Design review of a minibinder against an Smr domain-containing protein

A leucine on one of the target's strands, touched by both a phenylalanine and a lysine of the starting binder, marked where the nonpolar and charged parts of this site met. The target was an Smr domain-containing protein from the Bacteroidota/Chlorobiota group, and the binder was an 88-residue helical miniprotein. Every structure and binding effect described here was computed, not measured.

Target sequence: MAYPRLTDDGRCVVLDLHGVRLAEARPLVLRVVAEAARRGRAQVRLIHGSSTTEPQGARPTIKRMLHEMLETGAFAPHITQALPLQNELLLALDLTATPDPRPIRLAECWPR

Starting binder: NEMRRRLRALLRAGEREARRRARRMINSPDGAKVVRGLSRIFRKHSRNVLRLGKAGNAPQDDVDAVLKELFQAIIGYLVEYRDHRARQ

Structure prediction before any mutation:
């Protein structure tokens, strides 16, 4: 069973998606980004790793899913800027919410 | 080279967006200060990014690290501004 890792230091949320099934990854990412915005975080880092050349390269990857989500506006209205890197996607959040010091926990965001 | 051109395009787009956000405050003294601060951050970090791109053989991890530092410096500056406004 895949168990992603989430950390929240009150400014930046890091979600490590290695080993997460694609079907579970999309709703988890959406909930994490929405909750990060609601709690006034400034940034979300979505760690996805790079794709390998092929044996799994014929199948959808989390990286490709995240880039499609970015291009289709799935993160709006929460983000103001994105920076795609080789192994992660960085999202700058809308800084409108008042910060909530309570850390986000993975269990709060895990999809059902 | 292509890497250097891509890095320039990313830097220009990032700076345009950051300045656009700051300019919504142009009718106040704080807005002008924010724009100047963002420009300083972009100038400071862009030279390091482009230097790596000019070498042409920089590892991708090194390029990503410098881009990430710039991205996070911009975010940090905007957070500081938000926190300053909240204390007013």
């Amino acid at each position: 069973m895949a168990y992603p890792r989430l950390t929240d230091d009150g400014r930046c949320v890091v979600l490590d998606l290695h080993g997460v099934r694609l079907a579970e990854a999309r709703p988890l990412v959406l909930r994490v980004v929405a909750e990060a915005a609601r709690r006034g975080r400034a940034q979300v880092r979505l760690i996805h790793g790079s794709s390998t050349t092929e044996p799994q390269g014929a199948r959808p990857t989390i990286k490709r899913m995240l880039h499609e989500m970015l291009e289709t506006g799935a993160f709006a209205p929460h983000i103001t800027q994105a920076l795609p890197l080789q192994n992660e996607l960085l999202l700058a959040l809308d800084l409108t919410a008042t910060p909530d010091p309570r850390p986000i926990r993975l269990a709060e965001c895990w999809p059902r | 080279n292509e890497m250097r051109r891509r890095l320039r395009a990313l830097l220009r787009a990032g700076e345009r967006e950051a300045r656009r956000r700051a300019r919504r405050m142009i009718n106040s003294p704080d807005g002008a200060k924010v724009v100047r601060g963002l420009s300083r951050i972009f100038r400071k970090h862009s030279r390091n990014v482009l230097r790596l791109g000019k070498a042409g053989n920089a590892p991708q991890d090194d390029v990503d690290a410098v881009l990430k530092e710039l991205f996070q410096a911009i975010i940090g500056y905007l957070v500081e501004y938000r926190d300053h406004r909240a204390r007013q």

That leucine was target Leu90. Binder helix 3 supplied most of the starting interface, running from target Leu85 and Gln86, across the strands bearing Leu83, Leu90 and Gln43, to loop residues Gly40, Leu95 and Pro99. From binder helix 1, Glu17 and Arg21 reached target Gln81 and Thr80, respectively. Each design made one change to the incumbent, the best binder up to that point.

1. Tyrosine in place of Gln60 was worth a look, because it improved predicted binding. On helix 3, the glutamine had rested against target Gln86, which the tyrosine only grazed, so the local contact did not explain the gain. Binder Phe42 newly met target Leu83, suggesting an indirect benefit. This design became the incumbent.

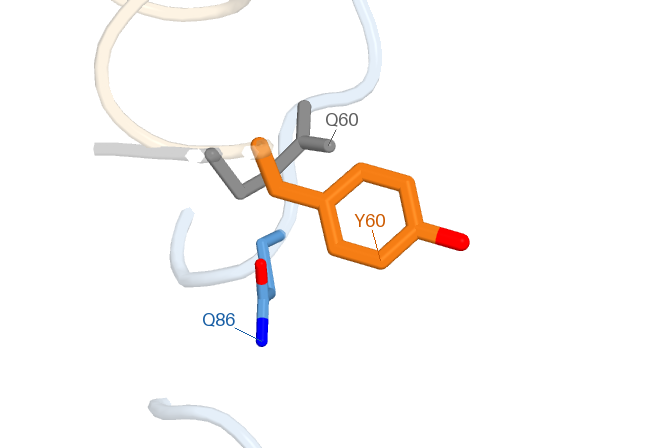
Tyrosine (new side chain, orange) in place of Gln60 (old side chain, gray), with target Gln86 in blue. Throughout, dashed lines are the polar contacts of just the one model drawn; the text counts only contacts that most of the models share.

2. Against the incumbent, the design with isoleucine in place of Val35 lost heavily on predicted affinity. The valine, on helix 2, had lain against target Thr80. Isoleucine found no lasting contact, and binder Phe42 came away from target Leu83. The larger side chain may have kept helix 2 from settling, and valine stayed.

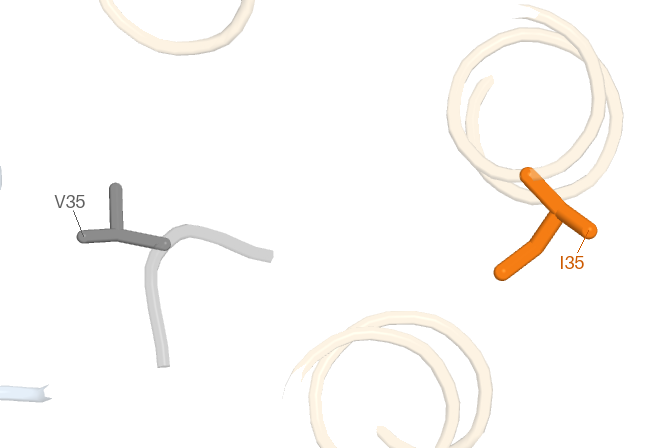
Isoleucine in place of Val35, with the old binder laid onto the new pose and no target residue near enough to draw.

3. With glutamate in place of Asp64, predicted binding weakened sharply. Both residues, on helix 3, touched target Leu85 and hydrogen-bonded to the backbone of Gln86, and glutamate also leaned on Gln86. However, binder Phe42 and Leu67 both lost target Leu83. The longer side chain may have kept its bond at the expense of nearby packing. Aspartate was retained.

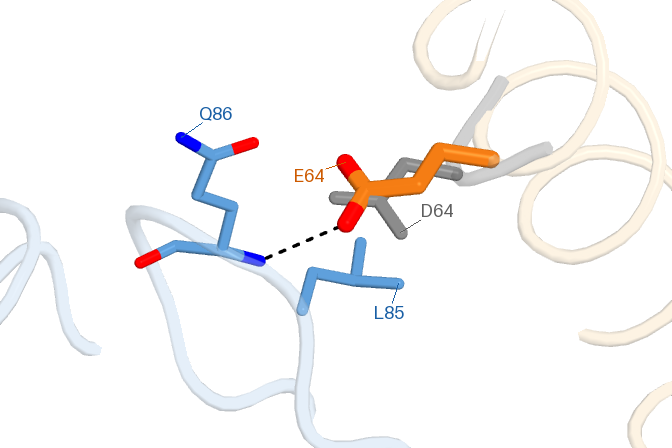
Glutamate in place of Asp64, with target Leu85 and Gln86.

4. The design with lysine in place of Arg16 was modelled as a severely compromised binder. Neither residue at this helix 1 position made a persistent contact with the target, and the charge was unchanged. The contacts did not explain the loss, and the change was dropped.

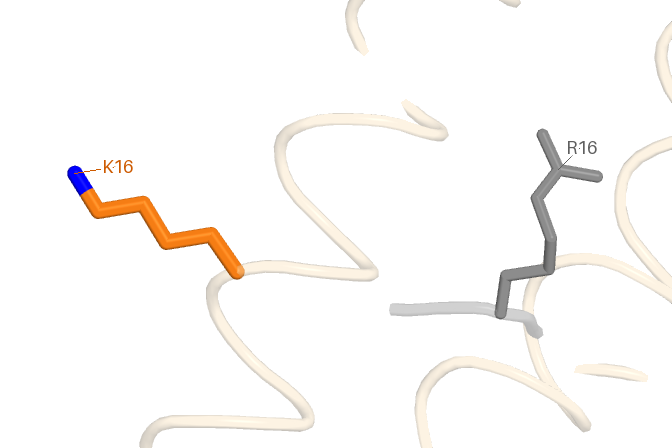
Lysine in place of Arg16, with the old binder laid onto the new pose and no target residue in range.

5. Proline in place of Phe42 deserved a look, because it greatly impaired predicted binding. The phenyl ring had reached from helix 2 to target Leu83, whereas proline held no stable contact, and binder Leu10 met that leucine instead. Losing the ring probably mattered, and proline, which lacks a backbone amide hydrogen, may also have disturbed the helix. Phenylalanine stayed.

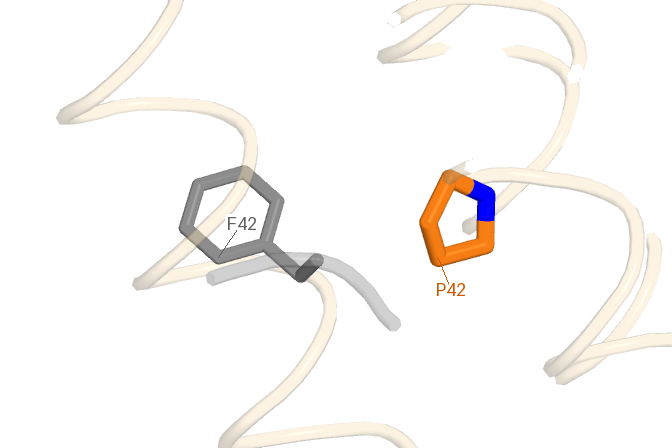
Proline in place of Phe42, with the old binder laid onto the new pose and no target residue close enough to show.

6. Compared with the incumbent, the design with alanine in place of Ile75 lost by a wide margin on computed affinity. Isoleucine, on helix 3, had covered target Ala42, Gln43 and Ala92, while alanine merely brushed Ala42 and Gln43. Binder Phe42 also lost target Leu83, binder Gln72 its bond to target Gln43, and binder Arg82 its contact with target Leu95. New contacts from binder Arg21 and Lys68 did not compensate. A methyl group seemed too small for this patch, and isoleucine remained.

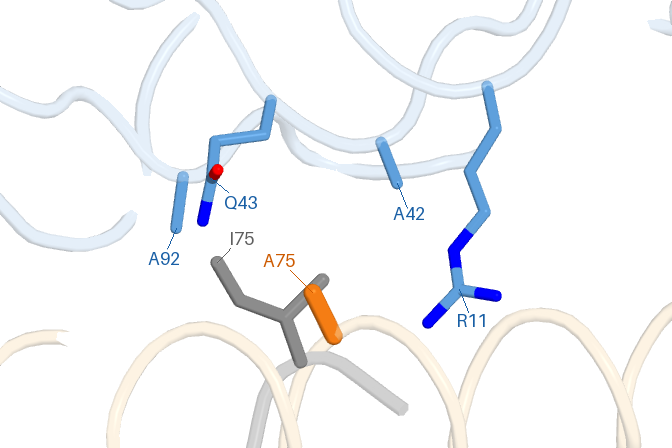
Alanine in place of Ile75, with target Arg11, Ala42, Gln43 and Ala92.

7. With alanine in place of Val35, predicted binding improved. Alanine still sat against target Thr80, and helix 2 gained hydrogen bonds from binder Ser39 to the backbone of target Thr80 and from binder Arg43 to target Gln81. Binder Tyr60 now rested on target Gln86. Together with the isoleucine result, this suggested that less bulk here let helix 2 fit the strand better. The design became the incumbent, carrying Ala35 and Tyr60.

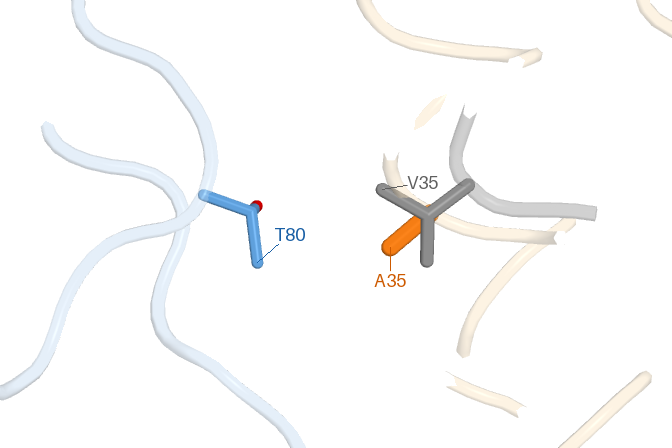
Alanine in place of Val35, with target Thr80.

8. The design with valine in place of Phe71 behaved, in prediction, as a much weaker binder. From helix 3, the ring had spanned target Gln81, Ala82, Leu83, Leu90, Leu91 and Ala92, while valine reached only Leu83. Binder Ser39, Phe42 and Arg43 lost contacts too, although Val79 gained target Leu95. Valine presumably lacked the reach to bridge the strands and was not kept.

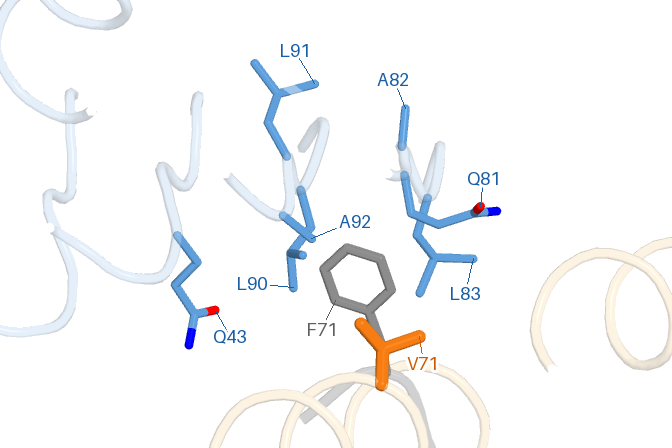
Valine in place of Phe71, with target residues including Leu83, Leu90 and Ala92.

9. Histidine in place of Gln72 was worth noting, because it hardly moved predicted binding. Both side chains hydrogen-bonded from helix 3 to target Gln43. An imidazole, like an amide, can donate or accept such a bond, but the exchange brought no clear advantage and the incumbent stood.

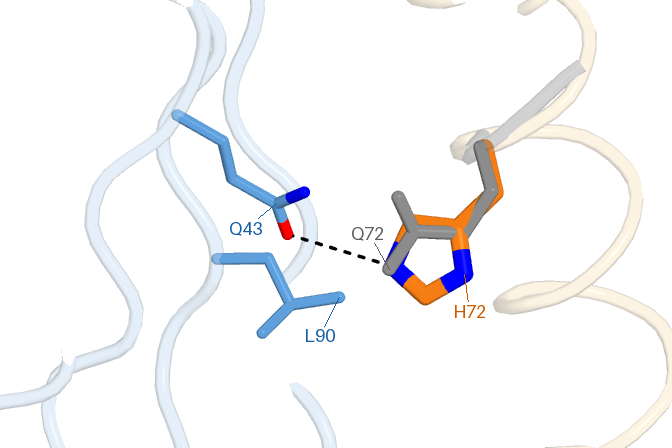
Histidine in place of Gln72, with target Gln43 and Leu90.

10. Against the incumbent, the design with alanine in place of Ser39 roughly tied on predicted affinity. The serine on helix 2 had hydrogen-bonded to the backbone of target Thr80, while alanine only skimmed target Thr80 and Gln81. That bond apparently contributed little, perhaps because it merely replaced one to water. Serine stayed.

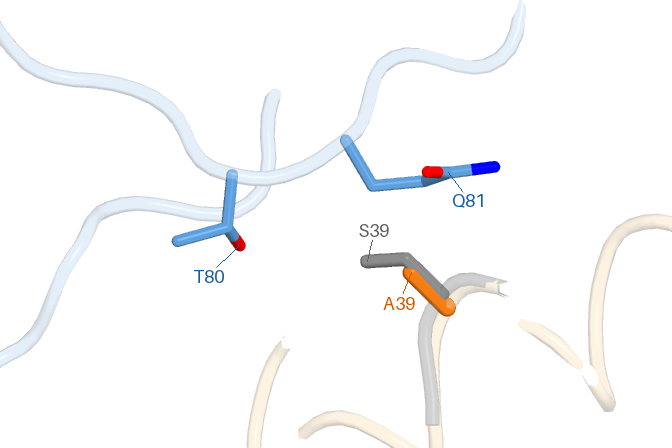
Alanine in place of Ser39, with target Thr80 and Gln81.

11. With lysine in place of Arg82, modelled binding weakened greatly. Late in helix 3, arginine had bonded to the backbone of target Gly40 and lain against Leu95 and Pro99. Lysine kept target Leu95 and bonded to its backbone, but gave up Gly40 and Pro99. Binder Ser39, Arg43 and Leu67 also lost contacts, while Val79 gained target Leu95. The broad guanidinium group probably bridged these loops as a single amine could not, and arginine was retained.

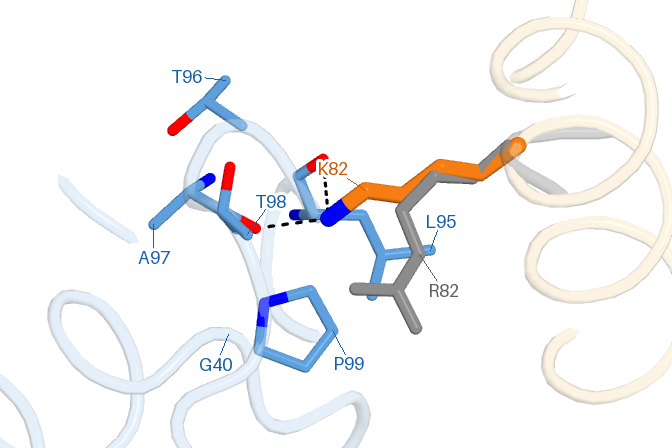
Lysine in place of Arg82, with target residues including Gly40, Leu95 and Pro99.

12. The design with tyrosine in place of Phe71 was predicted to be a far poorer binder. Tyrosine kept target Leu83, Leu90 and Ala92 and hydrogen-bonded to the backbone of Leu91 and Ala92, but left Gln81 and Ala82. Binder Lys68 lost target Leu90, and binder Ser39 lost its bond. Accommodating the hydroxyl may have shifted the ring and cost more than the new bonds returned. Phenylalanine stayed.

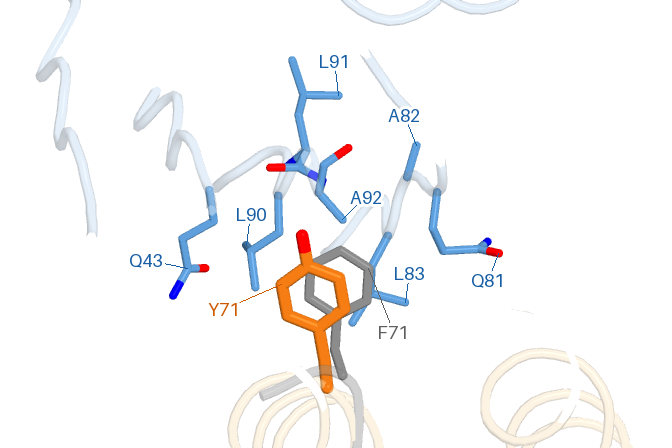
Tyrosine in place of Phe71, with target residues including Leu83, Leu90, Leu91 and Ala92.

13. Tyrosine in place of Phe42 merited a look, because it severely impaired computed binding. In the incumbent, the ring lay against target Gln81 and Leu83. Tyrosine traded that packing for a hydrogen bond to Gln81, and binder Ser39 and Arg43 lost their bonds. As with proline, leaving target Leu83 was a plausible cause, and the change was discarded.

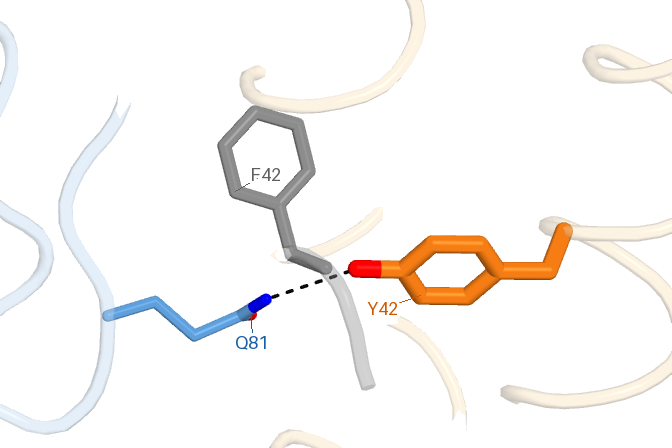
Tyrosine in place of Phe42, with the old binder laid onto the new pose and target Gln81 drawn.

14. Against an incumbent that now carried Ala35, glutamate in place of Asp64 again lost heavily on predicted affinity. It kept target Leu85 and the bond to the Gln86 backbone, and added packing on Gln86. Binder Phe42 came off target Gln81 and Leu83, and binder Ser39 lost its bond, while helix 1 gained contacts with target Thr80 and Gln81. The repeat supported the inference that extra length here displaced helix 2. Aspartate remained.

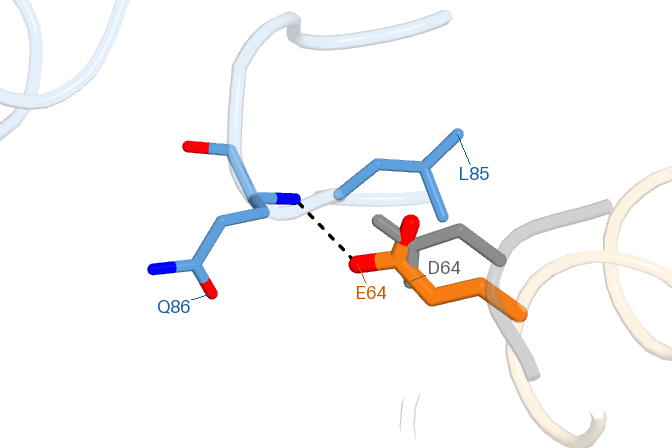
Glutamate in place of Asp64, beside target Leu85 and Gln86.

15. With glutamine in place of Lys68, predicted binding held about steady. On helix 3, lysine had formed a salt bridge with target Glu88 while sitting near the like charge of target Arg45. Glutamine shed both interactions and still lay against target Leu85 and Leu90. The attraction and repulsion may have roughly cancelled. The incumbent kept lysine.

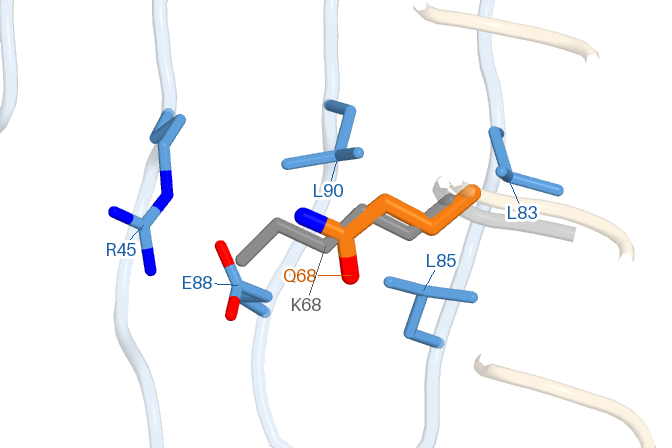
Glutamine in place of Lys68, with target Arg45, Leu83, Leu85, Glu88 and Leu90.

16. The design with glutamine in place of Tyr60, a reversal of the first change, was modelled as a weaker binder. Either residue rested on target Gln86, but with glutamine, binder Phe42 lost target Gln81 and Leu83, and binder Ser39 lost its bond. Tyrosine again seemed to help through the seating of helix 2, and it was kept.

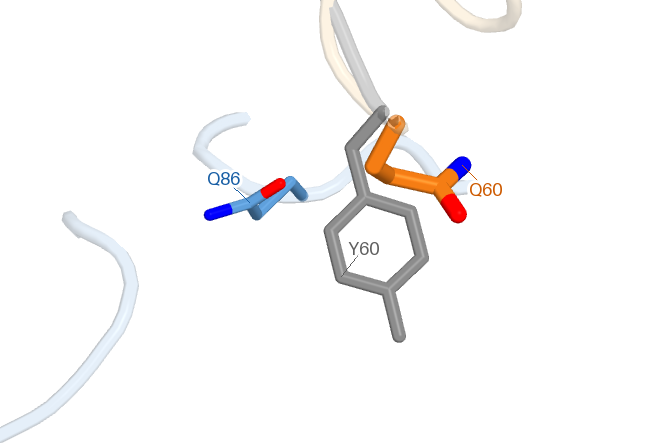
Glutamine in place of Tyr60, with target Gln86.

17. Leucine in place of Gln72 was worth a look, because it left predicted binding about the same. The hydrogen bond to target Gln43 gave way to a glancing contact, and binder Leu67 lost target Leu85. Since glutamine, histidine and leucine fared alike, the bond appeared dispensable. The incumbent stood.

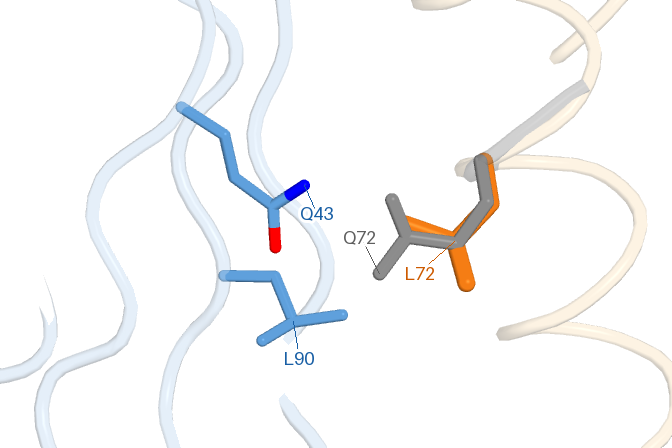
Leucine in place of Gln72, with target Gln43 and Leu90.

The best design overall was design 7, with tyrosine in place of Gln60 and alanine in place of Val35. It was predicted to bind far better than the starting binder, and its interface was modelled with confidence.

Final binder: NEMRRRLRALLRAGEREARRRARRMINSPDGAKVARGLSRIFRKHSRNVLRLGKAGNAPYDDVDAVLKELFQAIIGYLVEYRDHRARQ

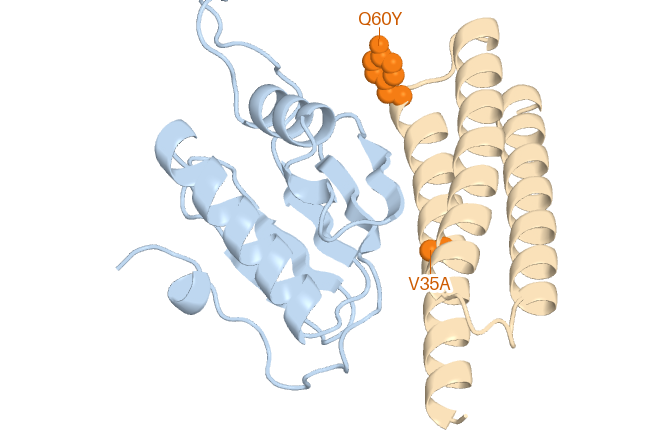
The whole final complex, with the target pale blue, the binder pale orange and the side chains that differ from the start as orange spheres.

The predictions favored a binder that covered the target's nonpolar strand surface with closely fitting side chains: phenylalanine at binder position 71 across target Leu83, Leu90 and Ala92, phenylalanine at binder position 42 against target Leu83, and the bulk of isoleucine at binder position 75. Toward the ends of helix 3, they favored the short Asp64 bonded to the backbone of target Gln86, and binder Arg82 bonded to that of target Gly40. A small residue at binder position 35 and tyrosine at 60 both helped, apparently by seating helix 2.

Binder positions 39, 68 and 72 each tolerated the loss of a polar interaction. The changes to avoid, by these predictions, were adding a hydroxyl to either phenylalanine or removing its ring, trimming Ile75, adding bulk at 35 or length at 64, and putting lysine in place of Arg82 or, for reasons the contacts did not reveal, Arg16.